Client: The target is thioredoxin from Halobacteriales: MTTAEELDRPVPLDSQTELDDFLANHDRVLVEFYTDGCGICQSMEPVLSGVARSADVAVATMNPRDDPPLVEEYDVRSVPKLLYFEDGDLVDTREDGFVPADDLLELIGE
The starting design is a 71-residue minibinder: SRERAERAYAEFLRRNAGLEAERLKREARAVLESGGDRRALERMRDRLRRHIEEYGGSAEIRYLYARILAA

This is the structural model for those sequences.
Amino acid sequence: MTTAEELDRPVPLDSQTELDDFLANHDRVLVEFYTDGCGICQSMEPVLSGVARSADVAVATMNPRDDPPLVEEYDVRSVPKLLYFEDGDLVDTREDGFVPADDLLELIGE
Amino acid sequence: SRERAERAYAEFLRRNAGLEAERLKREARAVLESGGDRRALERMRDRLRRHIEEYGGSAEIRYLYARILAA
Repeated sequence: MTTAEELDRPVPLDSQTELDDFLANHDRVLVEFYTDGCGICQSMEPVLSGVARSADVAVATMNPRDDPPLVEEYDVRSVPKLLYFEDGDLVDTREDGFVPADDLLELIGE
Repeated sequence: SRERAERAYAEFLRRNAGLEAERLKREARAVLESGGDRRALERMRDRLRRHIEEYGGSAEIRYLYARILAA
């Protein structure tokens, strides 16, 4: 069965190239780095989905498994790590565990 | 370099596996001690399974997984 793809849900990206393209196509971008075994990352899923639906920000998720250099490129020490970009520039990050919706909206300036 | 990036990724995985493992052990013991309801046991089972699949799981993690399955 086909699924509908909407920008009101996080978009999985697998590489630096895909991230670069995503940043080129969206003014404001929120990225979450995660791993499959990360329970806190699973808890972030509804928060990220809610922000994707309600705020003017494109949301993406990335597992560095498919592009290991991403870890050094973005200094990913633990997951989840949230990166906020404006016009392709990294503006702010969070790497302190679970981030509630209000704190996430504050990160993206809303 | 490629070699440095791959080492950084390996360290990243070890660090995050360690953090997750300590959390999982603590929570699994709490569920088993409380006599955990069906939903708590099922959630704990799924989290332990995913951790083992992602990181391989220590002897302690595999033991707790077996305990949760038997409960």
How does it sit?

Consultant: Every structure and change in binding here is a prediction rather than a measurement. The binder's first helix makes most of the contact. Its Phe12 lies against target Thr35, Pro64, Val71, Val76, Arg77 and Val79, with its Tyr9 on an adjoining patch. Binder Arg15 and Asn16 hydrogen-bond to a target loop, and binder Arg4 forms a salt bridge with target Glu72.

Client: Taking that as the template, what does the binder swap Asn16→Asp do?

Consultant: Computed binding goes down. Asn16 hydrogen-bonds to the backbone of target Arg77 and Val79 and touches Ser78, while the mutant has no reliable pose. Aspartate lacks the amide's hydrogen-bond donor, which this loop probably needs.

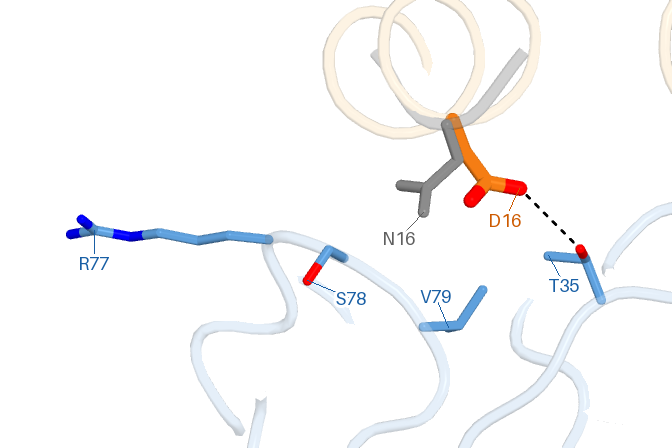
Asn16→Asp, with the old side chain gray, the new one orange, and target Thr35, Arg77, Ser78 and Val79 blue. In every panel, a dashed line is a polar contact in that particular model; the description keeps to bonds found in a majority of the models.

Client: And Glu54→Arg, in the third helix?

Consultant: It is predicted to weaken binding. Glu54 rests against target Asp36 and Gly37. Reversing its charge beside an aspartate looks attractive, yet the mutant cannot be placed with confidence, and the contacts don't say why.

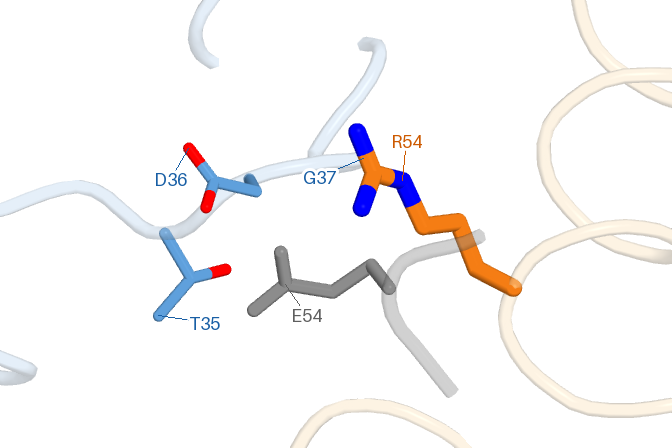
Glu54→Arg beside target Thr35, Asp36 and Gly37.

Client: What about Ala17→Asp, in the loop after the first helix?

Consultant: This mutant is predicted to bind better and becomes the template. Alanine makes no steady contact, whereas aspartate touches target Thr35 and hydrogen-bonds to the Gly37 backbone. The pose also shifts: binder Asn16 packs against target Val79, and binder Lys25 and Ala59 gain hydrogen bonds to target Gly37 and Ser78, respectively. Binder Arg23 leaves target Ile40 and binder Tyr55 loses its bond to target Thr35, but binder Glu54 escapes the like charge of target Asp36. The gain may reflect this whole rearrangement.

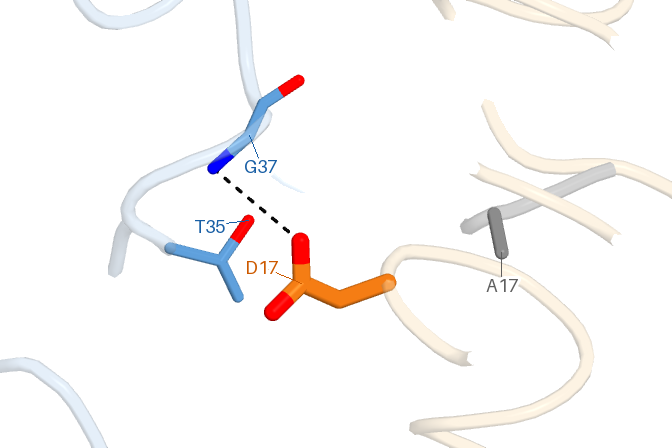
Ala17→Asp beside target Thr35 and Gly37.

Client: How does Lys25→Val fare, in the second helix?

Consultant: The modelled interface deteriorates. Lysine reaches the backbone of target Gly37; with valine, no dependable pose emerges. A short, branched side chain may suit this helical position poorly.

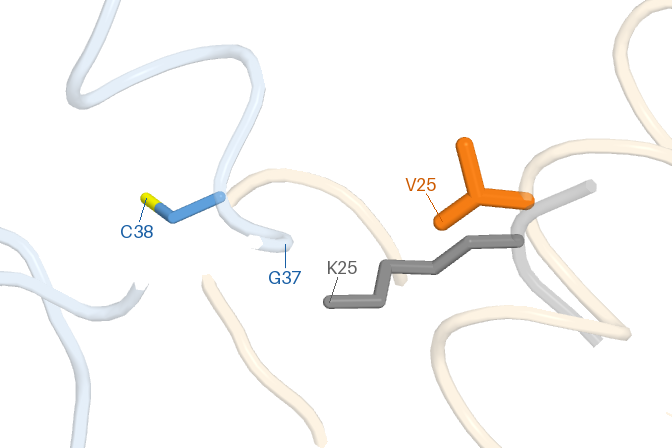
Lys25→Val laid onto the template's pose, near target Gly37 and Cys38.

Client: And Phe12→Arg, in the first helix?

Consultant: Computed binding drops sharply. The ring covers a largely nonpolar target patch including Pro64, Val71, Val76 and Val79, and the mutant has no clear placement. Burying a charge there is probably costly.

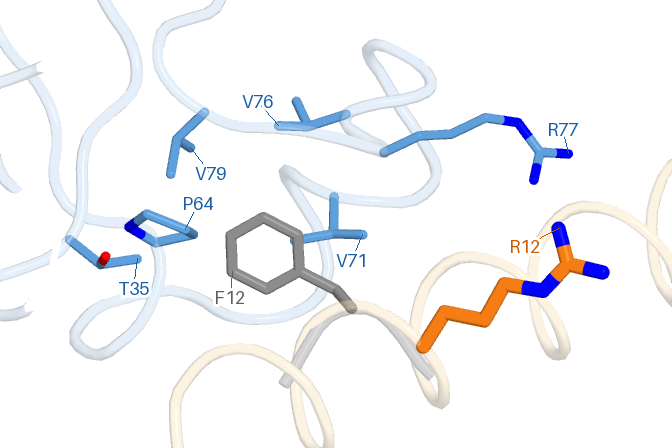
Phe12→Arg laid onto the template's pose, near target Pro64, Val71, Val76 and Val79.

Client: What does Lys25→Arg do?

Consultant: It is predicted to bind worse. Arginine keeps the charge and could in principle replace lysine's bond to target Gly37, but the pose becomes uncertain. Positive charge alone seems insufficient.

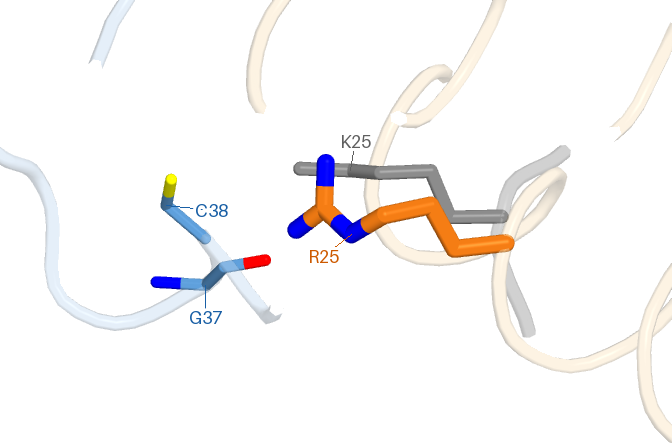
Lys25→Arg laid onto the template's pose, near target Gly37 and Cys38.

Client: And Glu60→Met, in the fourth helix?

Consultant: The modelled interface deteriorates badly. In the template, Glu60 hydrogen-bonds to the backbone of target Gly39, at the start of a helix. The mutant finds no convincing pose, plausibly because exposed backbone NH groups favor a carboxylate over a nonpolar chain.

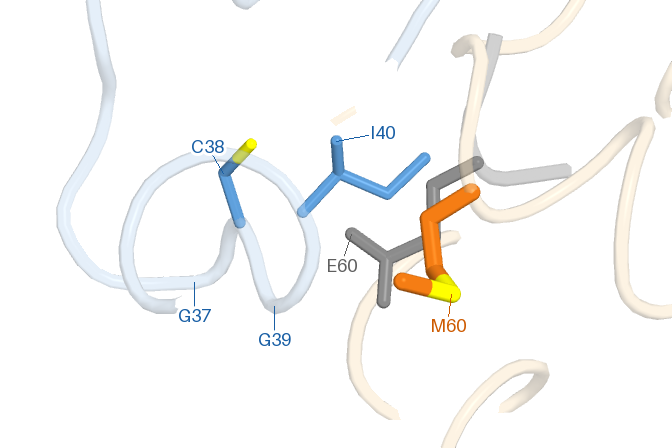
Glu60→Met laid onto the template's pose, near target Gly37 through Ile40.

Client: What about Glu22→Asn, in the second helix?

Consultant: Computed binding goes up greatly, making this the template. Both side chains only graze target Gly37, and binder Phe12 loses its contact with target Arg77, so the contacts don't explain the gain. Removing a negative charge might contribute.

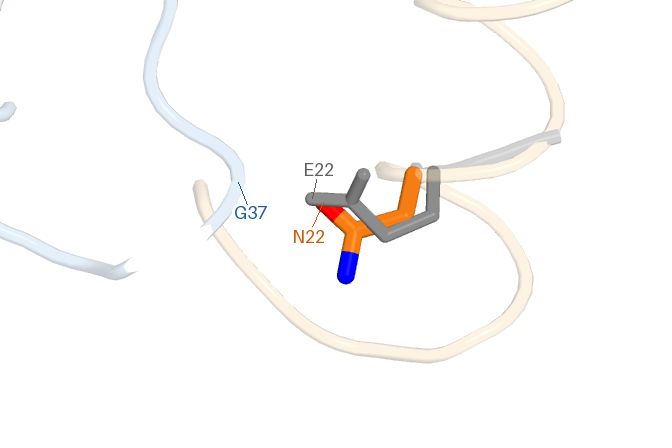
Glu22→Asn beside target Gly37.

Client: And Leu19→Pro?

Consultant: Predicted binding is essentially unchanged, so the template keeps leucine. Neither residue has a lasting contact with the target. Proline is perhaps tolerated because it sits near the beginning of the second helix.

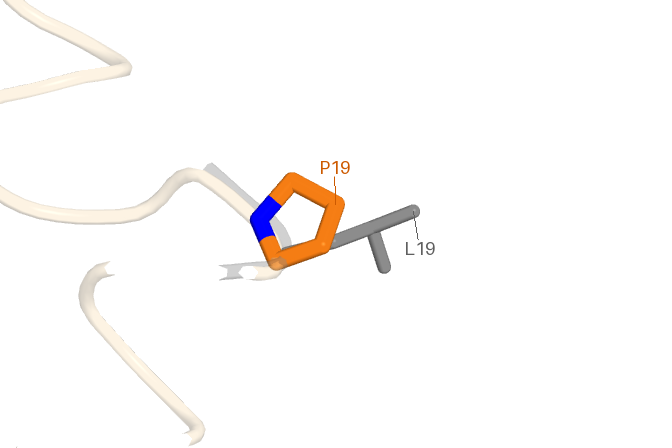
Leu19→Pro, with no target residue close enough to draw.

Client: How does Lys25→Met fare?

Consultant: It is predicted to strengthen binding greatly, and the template takes it on. Lysine's hydrogen bond to target Gly37 gives way to a glancing touch, which hardly accounts for the result. An uncharged, flexible, helix-friendly chain may suit the site better than lysine, arginine or valine, although the valine and arginine mutants so far lack binder Asn22.

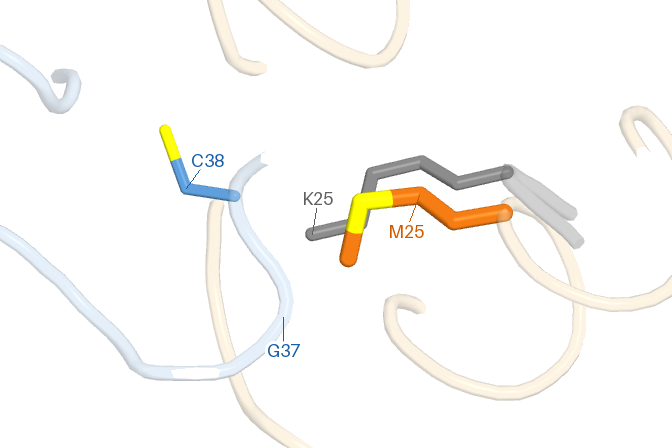
Lys25→Met beside target Gly37 and Cys38.

Client: What does Glu60→Asp do?

Consultant: This mutant is predicted to bind much worse. Glu60 now hydrogen-bonds to the backbone of target Gly39 and Ile40. Aspartate keeps both bonds and also packs against target Cys38 and Ile40, so no lost contact explains it. The shorter chain may reach those partners only with strain.

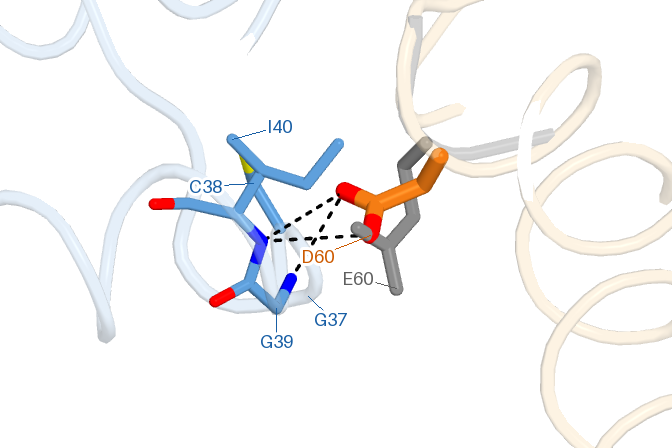
Glu60→Asp beside target Gly37 through Ile40.

Client: And Ser1→Tyr, at the binder's amino terminus?

Consultant: Computed binding falls steeply. Either residue merely brushes target Glu72, leaving the loss unexplained.

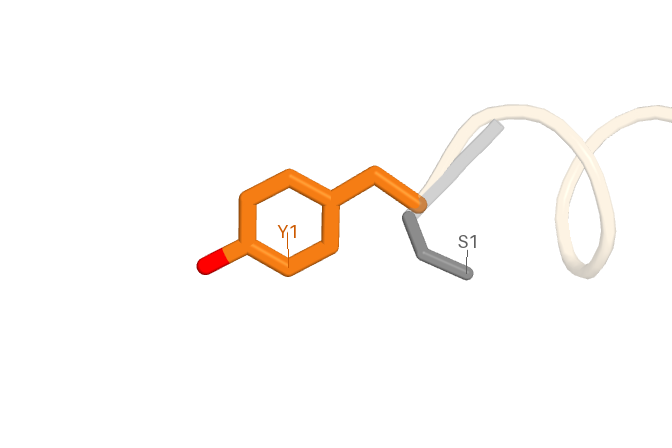
Ser1→Tyr, with no target residue near enough to draw.

Client: What about Asp17→Asn?

Consultant: The swap is predicted to weaken binding substantially. Both residues rest against target Thr35, so the contacts offer no reason. Their shapes are similar, which suggests the charge matters, perhaps for holding the binder's loop in shape.

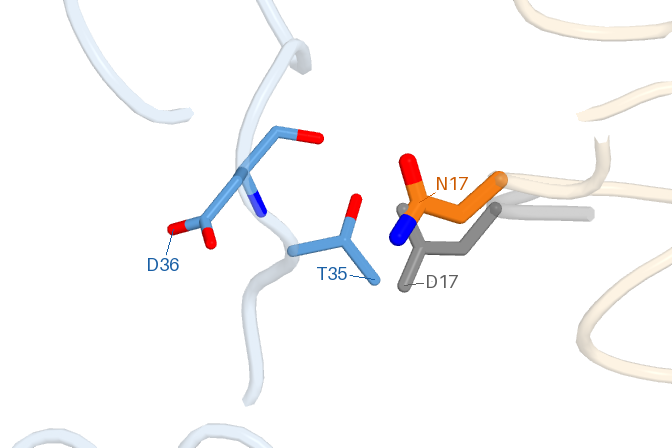
Asp17→Asn beside target Thr35 and Asp36.

Client: And Phe12→Gly?

Consultant: The modelled interface deteriorates severely. Glycine leaves no side chain to cover target Thr35, Pro64, Val71, Val76 and Val79, and no trustworthy pose remains. Together with the arginine mutant, this points to a need for nonpolar bulk.

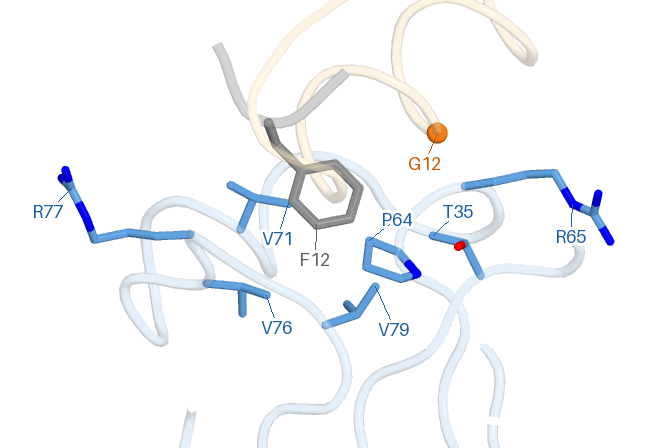
Phe12→Gly laid onto the template's pose, near target Pro64, Val71, Val76 and Val79.

Client: How does Tyr9→Asp fare, in the first helix?

Consultant: Computed binding goes far down. Tyr9 lies on target Pro64, Pro68 and Val71, whereas the mutant cannot be reliably positioned. A small, charged group is probably a poor partner for that greasy surface.

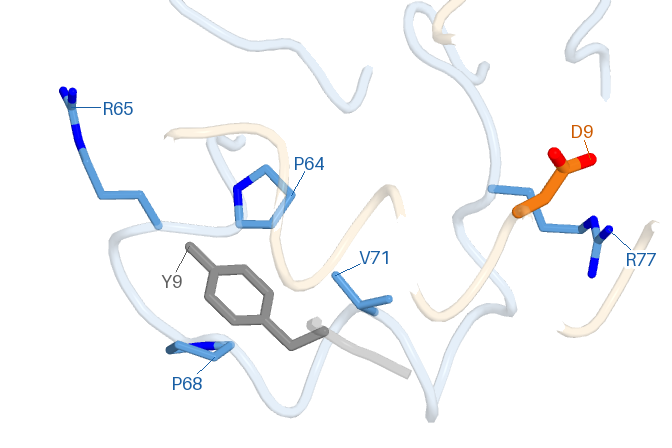
Tyr9→Asp laid onto the template's pose, near target Pro64, Pro68 and Val71.

Client: And Tyr9→Ile?

Consultant: It too is predicted to bind much worse, with an uncertain pose. Being hydrophobic appears not to be enough: the target's prolines may favor a flat aromatic face, which neither replacement offers.

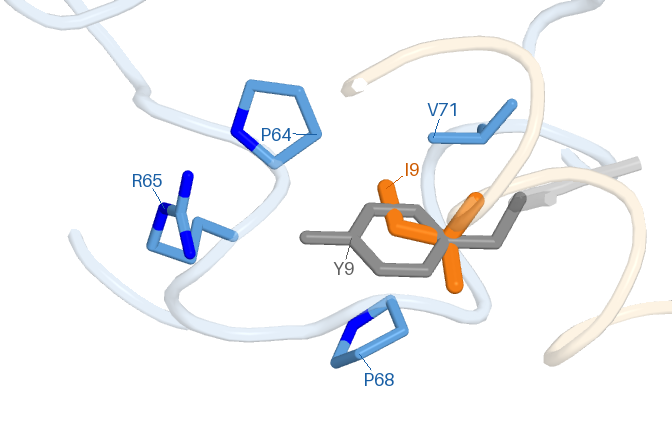
Tyr9→Ile beside target Pro64, Arg65, Pro68 and Val71.

Client: What does Met25→Arg do?

Consultant: Computed binding drops markedly. Arginine hydrogen-bonds to the backbone of target Gly37, which methionine only skims, but binder Arg29 loses its own bond there. Binder Glu60 also trades its hydrogen bond to target Ile40 for simple packing. A long, positive chain at position 25 may compete with a better-placed neighbor.

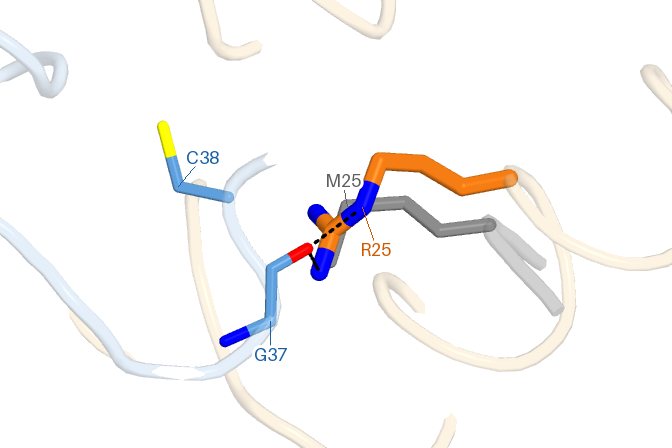
Met25→Arg beside target Gly37 and Cys38.

Client: Which design comes out best overall?

Consultant: The one carrying Ala17→Asp/Glu22→Asn/Lys25→Met, which has a confidently modelled interface and is predicted to bind far better than the start. Its sequence is: SRERAERAYAEFLRRNDGLEANRLMREARAVLESGGDRRALERMRDRLRRHIEEYGGSAEIRYLYARILAA

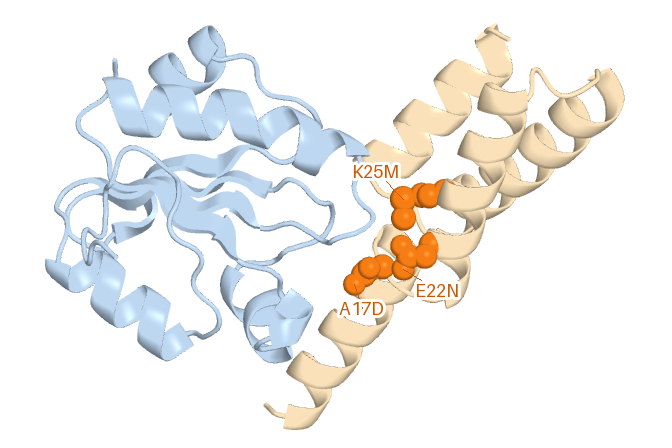
The final complex, with the target pale blue, the binder pale orange and the side chains from Ala17→Asp/Glu22→Asn/Lys25→Met as orange spheres.

Client: So what does this target want from a binder?

Consultant: The predictions favor aromatic rings at binder positions 9 and 12, covering the target's prolines and valines. Around them, they favor polar groups matched to target backbone: binder Asn16 for target Arg77 and Val79, and binder Glu60, with its full reach, for target Gly39 and Ile40. Near target Thr35 and Gly37, they prefer aspartate at binder position 17, asparagine at 22 and methionine at 25, though the last two make little direct contact. Binder Arg4, Arg15, Arg29, Ala59 and Tyr63 also meet the target, but no swap tests them.

The predictions disfavor replacing either ring with a charged, small or branched side chain, shortening or neutralizing binder Glu60, and putting arginine at 25 or 54, valine at 25 or tyrosine at 1. Even exchanging amide and acid at 16 or 17 lowers computed binding, so a similar shape is no guarantee of a safe swap.